Researcher: A lone arginine stands out at this site on antibiotic biosynthesis monooxygenase from Rugamonas. The binder is an antibody Fv, numbered sequentially along each chain.

Target: MLLIANLHSHPHTADEVAATLCALAVTSRAEPGCLSYTVHRRRDQPDVFVVCELYRDQAACDAHLASPPLRQALARFETLLSAPPAIQMCDTISMPSPL

Starting design: VH: EVQLVESGGGLVQPGRSLRLSCAASGFHFGSLDQHWVRQAPGKGLEWVSGIDVLLGDTGYADSVKGRFIISRDNAKNSLHLQMNSLRVEDTALYYCAKETYEPSPDDPDSVYEFVDVWGQGTTVTVSS VL: QSVLTQPPSVSGAPGQRVTISCTGSSSDIDQGDDVHWYQQLPGTAPKLLIYDNDHRPSGVPDRFSGSKSGTSASLAITGLQAEDEADYYCQSSDDNLNRLVFGGGTRLTVL

Modeller: That is the target's R71, initially paired with heavy-chain D33 and D52. All structures and binding effects here are computed, not measured. Each step modifies the template, the best design so far.

Researcher: Does heavy-chain D57R/Y101I/S110E bind more tightly than the start?

Modeller: Yes, it is predicted to, and it becomes the template. I101 gives up tyrosine's hydrogen bond to target R71 but lies against both R71 and A75. Heavy-chain E113 replaces D52 as a partner for that arginine. R57 and E110 contact little, and no swap can be credited alone.

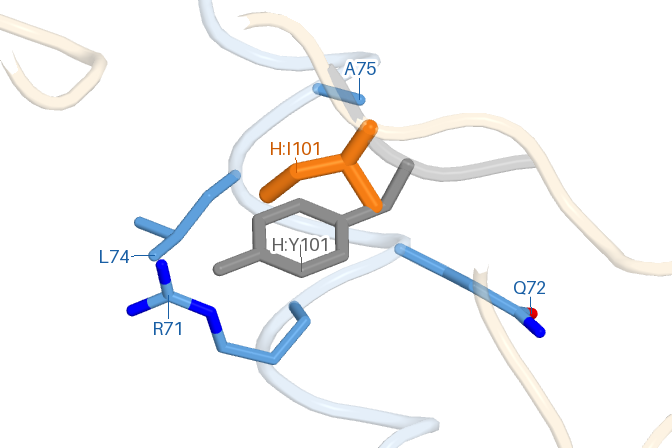
Heavy-chain Y101I, old side chain gray and new orange, with target R71, Q72, L74 and A75 in blue. Throughout, dashed lines are the polar contacts of just the one model drawn; the discussion ignores those that don't recur across predictions.

Researcher: What is your verdict on heavy-chain F27L/L55Q/D109G/E113Q?

Modeller: Unfavourable; predicted binding goes down. The pose shifts, Q55 loses target M89, and both salt bridges to target R71 disappear. Removing the charge at heavy-chain 113 plausibly contributes.

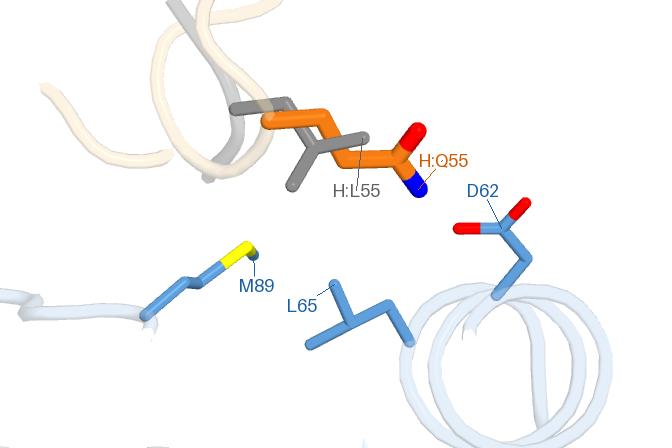
Heavy-chain L55Q with target D62, L65 and M89.

Researcher: Does heavy-chain G30A/S31K/L54N compromise recognition?

Modeller: Yes, severely in the prediction, with no reliable pose. Heavy-chain L54 normally rests on target L65, L74 and I87, a hydrophobic patch that probably suits asparagine poorly.

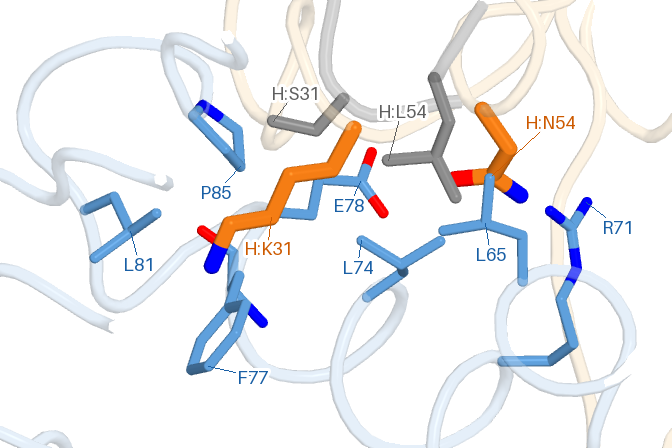
Heavy-chain L54N/S31K overlaid on the template's pose, with target L65, L74 and F77.

Researcher: Can I order heavy-chain F27L/G30L/D33I without losing binding?

Modeller: No, binding is expected to drop. Isoleucine cannot keep D33's salt bridge to target R71, and L27 loses target E78. The pose moves, and heavy-chain D52 picks up the arginine, apparently without compensating.

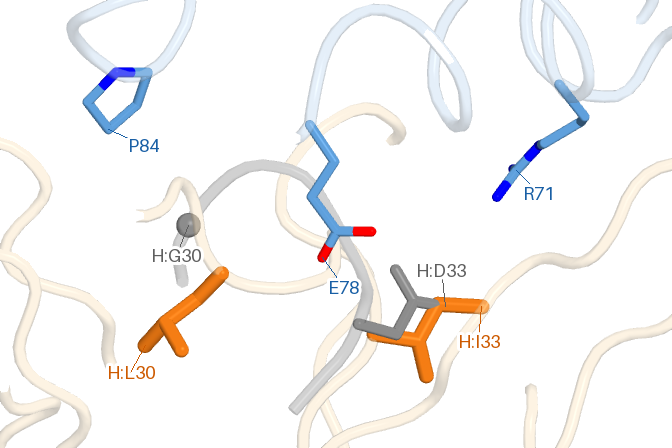
Heavy-chain G30L/D33I with target R71, E78 and P84.

Researcher: Does heavy-chain F27K/T100Y/E113W bind more tightly than the template?

Modeller: No, predicted binding is far weaker, and the pose is uncertain. Tryptophan removes an acidic partner of target R71, which may be part of the cost.

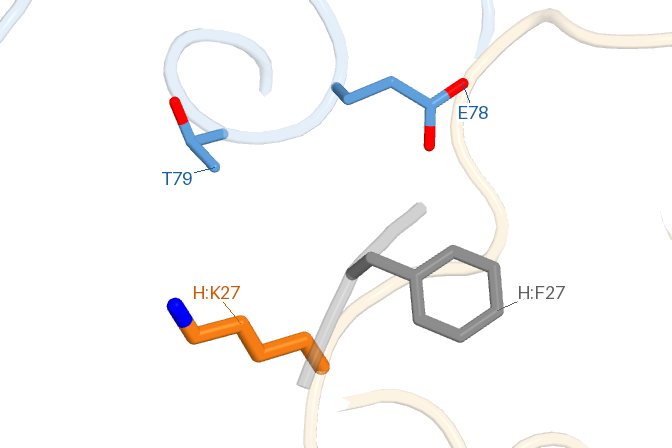
Heavy-chain F27K with target E78 and T79.

Researcher: How do you judge heavy-chain H28N/F29L/S31F?

Modeller: Very favourable; predicted binding rises sharply, making this the template. Where serine only grazes the surface, F31 nestles against target F77, E78, L81, A83, P84 and P85. Covering this largely nonpolar patch probably outweighs losing H28's hydrogen bond to target S82, though the swaps come together. Heavy-chain R57 also gains a salt bridge to target D62.

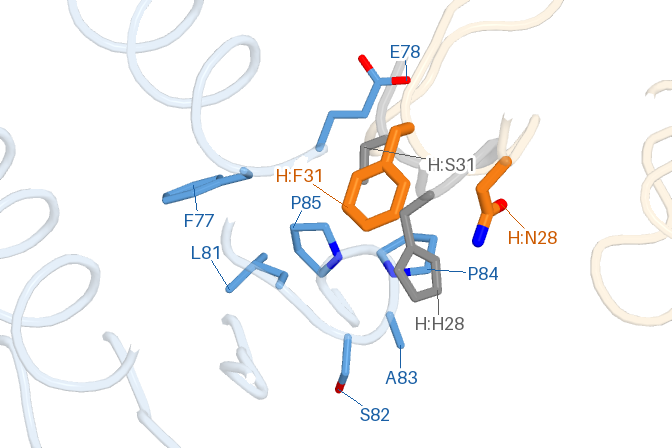
Heavy-chain S31F/H28N with target F77, L81, S82 and P84.

Researcher: Does heavy-chain V53G/S104D/E110K compromise recognition?

Modeller: Yes, modelled recognition suffers. Position 110 loses its backbone hydrogen bond to target Q72, and G53 no longer brushes target L74. New hydrogen bonds from heavy-chain N28 to target E78 seem insufficient to offset this.

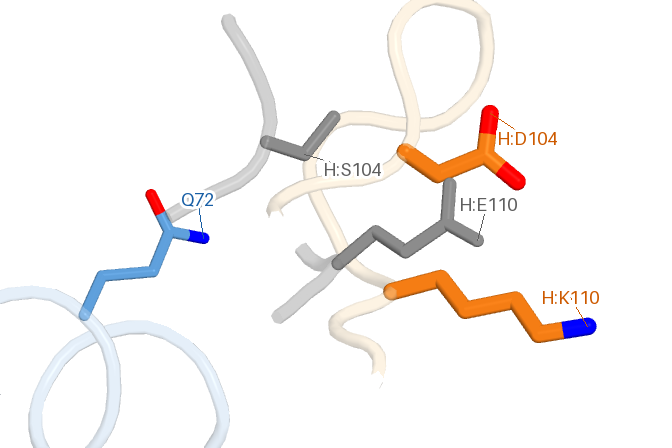
Heavy-chain E110K/S104D with target Q72.

Researcher: Can I safely order heavy-chain S104D/V111L with light-chain G32S/S93Y?

Modeller: No, computed binding drops. Heavy-chain L111 keeps valine's contacts with target R71 and Q72, and the other swaps make no lasting contact. The cost may be indirect, since heavy-chain E110 loses its bond to target Q72.

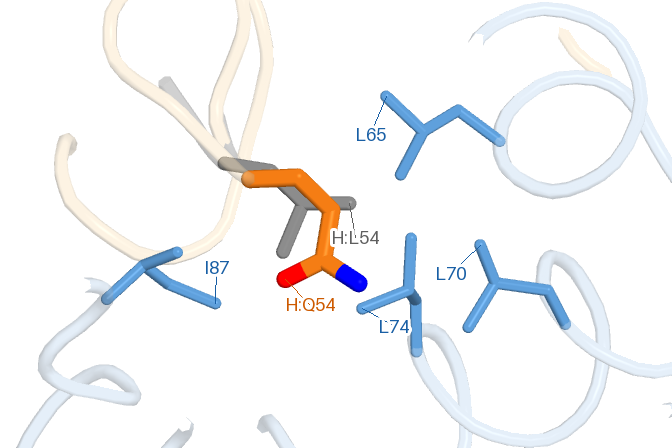
Heavy-chain L54Q with target L65, L70, L74 and I87.

Researcher: Before that step comes heavy-chain L54Q/P103F/P108L/E113I, on the same template. Does it bind more tightly?

Modeller: No, predicted binding is far weaker, with no dependable pose. A polar residue facing target L65 and L74, plus a missing acid for target R71, are plausible causes. The S104D/V111L variant that follows it, with its light-chain swaps, at least retains a pose.

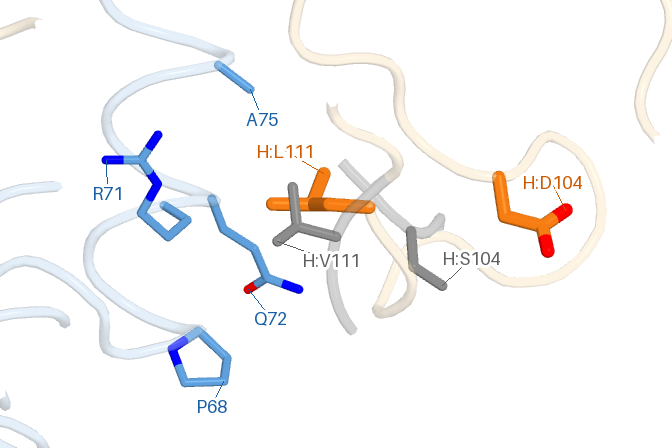
Heavy-chain V111L/S104D with target P68, R71, Q72 and A75.

Researcher: What is your verdict on heavy-chain F31V/S104Y/E110L?

Modeller: Very unfavourable; predicted binding falls steeply. V31 reaches only target L74 and E78, apparently too small for the patch phenylalanine covers. L110 also loses the backbone bond to target Q72.

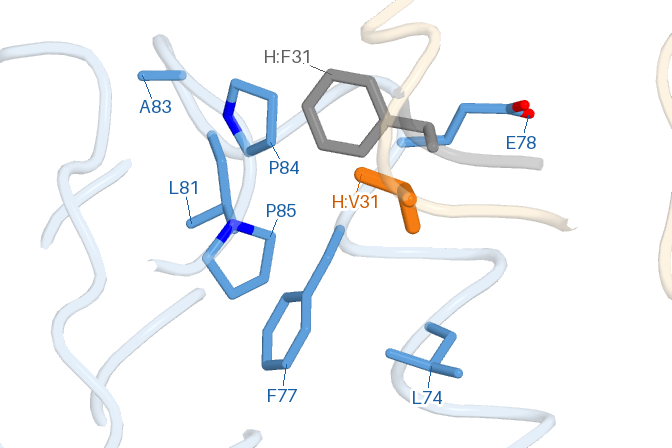
Heavy-chain F31V with target L74, F77, E78 and P84.

Researcher: Does heavy-chain F31Y/V53L/S104R compromise recognition?

Modeller: Yes, modelled recognition suffers greatly. Yet Y31 keeps the ring's contacts and adds hydrogen bonds to the backbone of target L81 and A83, while L53 settles against target L74. The contacts do not explain so large a loss.

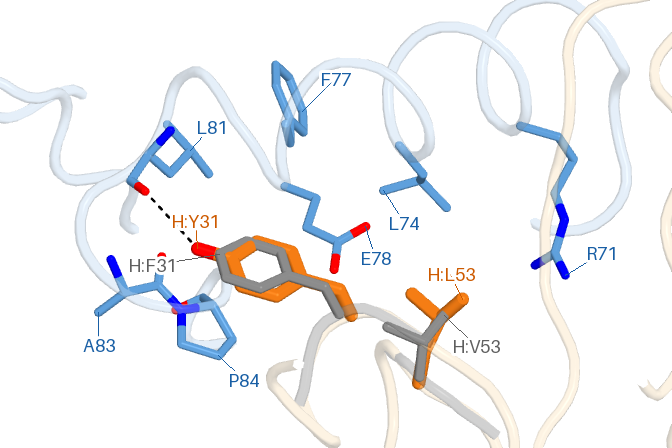
Heavy-chain F31Y/V53L with target L74, F77, L81 and A83.

Researcher: Can I order heavy-chain L54M/L55M/S104E/V111S without worry?

Modeller: No, binding is expected to drop sharply. The methionines stay on the hydrophobic patch, but S111 scarcely reaches target R71 and Q72. Losing valine's packing and ordering two flexible side chains may both be costly.

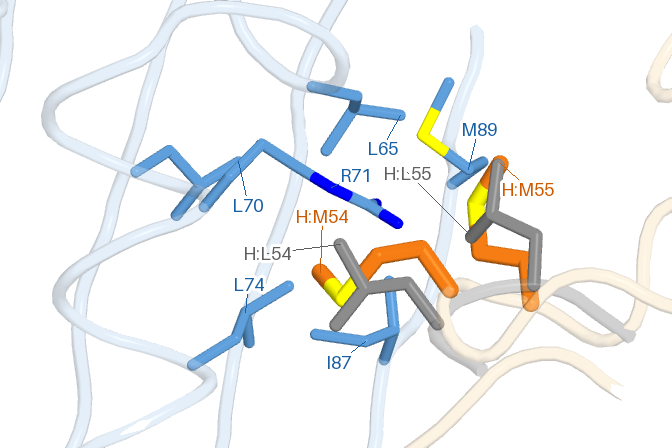
Heavy-chain L54M/L55M with target L65, L74, I87 and M89.

Researcher: Does heavy-chain R57N/I101Y/D109G bind more tightly?

Modeller: No, less tightly in the prediction. Y101 keeps target A75 and adds L74, but neutral N57 forfeits the salt bridge to target D62, a plausible cause.

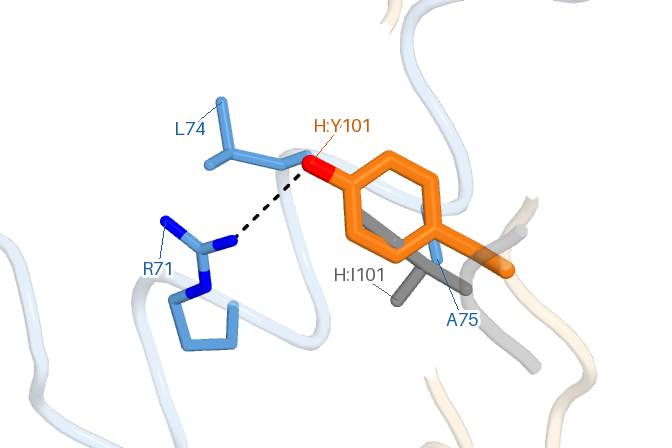
Heavy-chain I101Y with target R71, L74 and A75.

Researcher: How do you judge heavy-chain L32S/Q34E/V53A/V111Y?

Modeller: Favourable; predicted binding goes up, and this becomes the template. Y111 keeps target R71 and trades Q72 for P68, perhaps because aromatic rings pack well against proline. The other swaps touch little, but may act indirectly: heavy-chain N28 now hydrogen-bonds to the backbone of target S82.

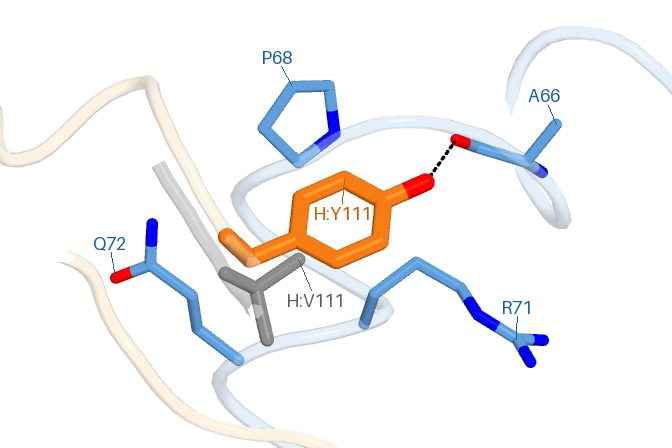
Heavy-chain V111Y with target P68, R71 and Q72.

Researcher: Does heavy-chain N28K/R57N/E110S compromise recognition?

Modeller: Yes, computed recognition weakens. S110 preserves the backbone bond to target Q72, so the likelier causes are K28 losing the bond to target S82 and N57 losing the bridge to target D62.

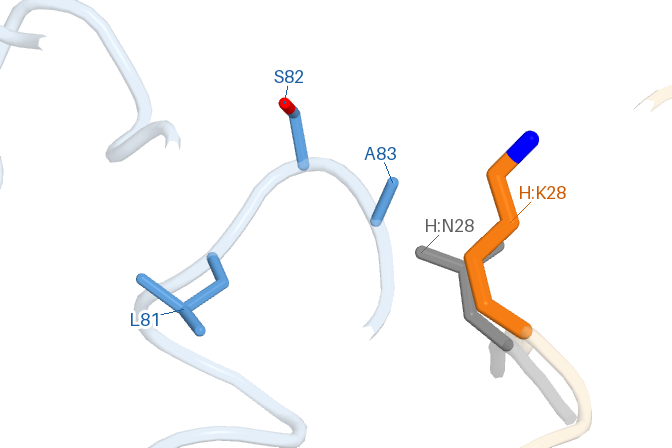
Heavy-chain N28K with target L81, S82 and A83.

Researcher: Can I order heavy-chain F27R/L29H/L54M/Y111I without losing binding?

Modeller: No, predicted binding drops, although R27 gains a salt bridge to target E78. M54 exchanges target P85 for L65, I111 lacks the aromatic ring, and heavy-chain N28 loses its bond to target S82. Any of these could contribute.

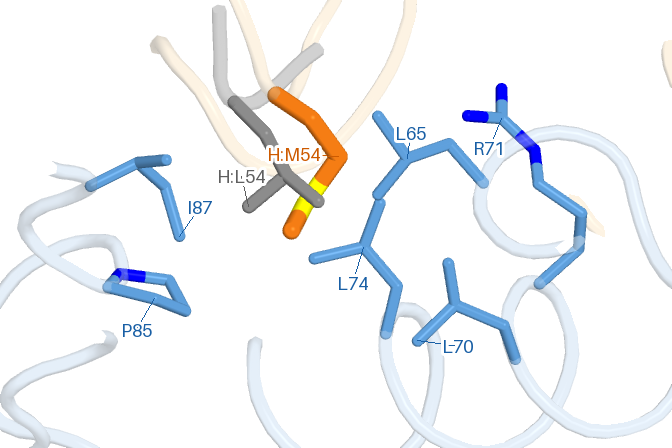
Heavy-chain L54M with target L65, L74, P85 and I87.

Researcher: Does heavy-chain F31K/I101Q/Y111M bind more tightly?

Modeller: No, modelled binding is far weaker, with no trustworthy pose. Lysine and glutamine replace hydrophobic side chains lying on target F77 and L74 respectively, probably a poor match for those surfaces.

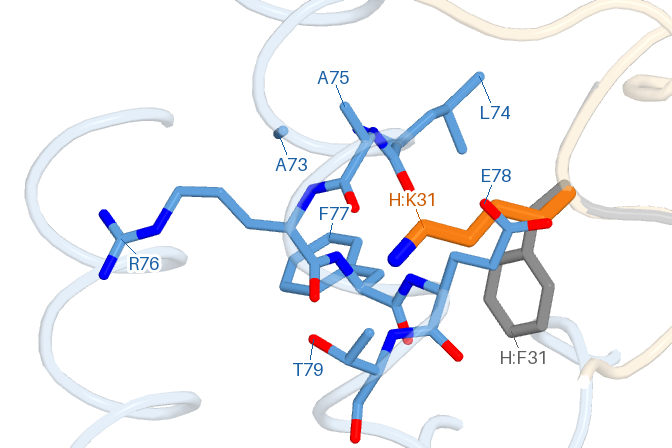
Heavy-chain F31K overlaid on the template's pose, with target L74, F77 and E78.

Researcher: Which design is best overall?

Modeller: The one combining heavy-chain D57R/Y101I/S110E, H28N/F29L/S31F and L32S/Q34E/V53A/V111Y. It is predicted to bind far better than the start, with a confidently modelled interface.

Final design: VH: EVQLVESGGGLVQPGRSLRLSCAASGFNLGFSDEHWVRQAPGKGLEWVSGIDALLGRTGYADSVKGRFIISRDNAKNSLHLQMNSLRVEDTALYYCAKETIEPSPDDPDEYYEFVDVWGQGTTVTVSS VL: QSVLTQPPSVSGAPGQRVTISCTGSSSDIDQGDDVHWYQQLPGTAPKLLIYDNDHRPSGVPDRFSGSKSGTSASLAITGLQAEDEADYYCQSSDDNLNRLVFGGGTRLTVL

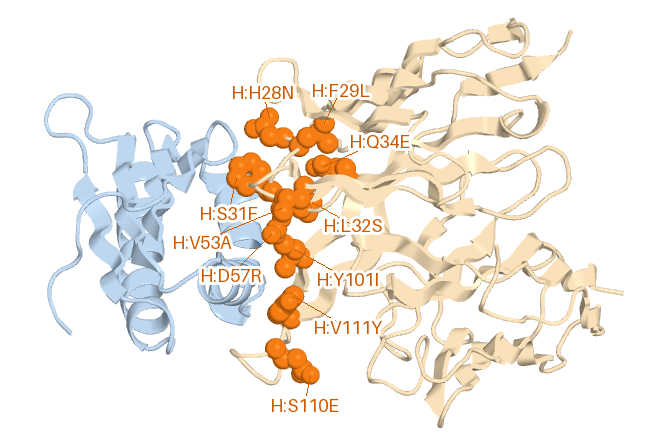
The final complex, target pale blue and binder pale orange, with side chains that differ from the start as orange spheres.

Researcher: What does this target want from a binder?

Modeller: The predictions favour hydrophobic packing supported by paired charges, all from the heavy chain. Phenylalanine at 31 covers the patch around target F77 and P84, and leucines at 54 and 55 cover target L65, L74, I87 and M89. Target R71 is met by heavy-chain D33 and E113, with I101 and Y111 packed alongside. Heavy-chain R57 and K98 pair with target D62 and E78, while hydrogen bonds link heavy-chain N28 to target S82, and heavy-chain P108 and E110 to target Q72.

Since no swap is isolated, the cautions are inferences. In the heavy chain, avoid replacing F31, even with tyrosine, putting polar residues or methionine at 54 and 55, or removing the charges at 33, 57 and 113. An extra hydrogen bond or salt bridge does not by itself ensure better predicted binding.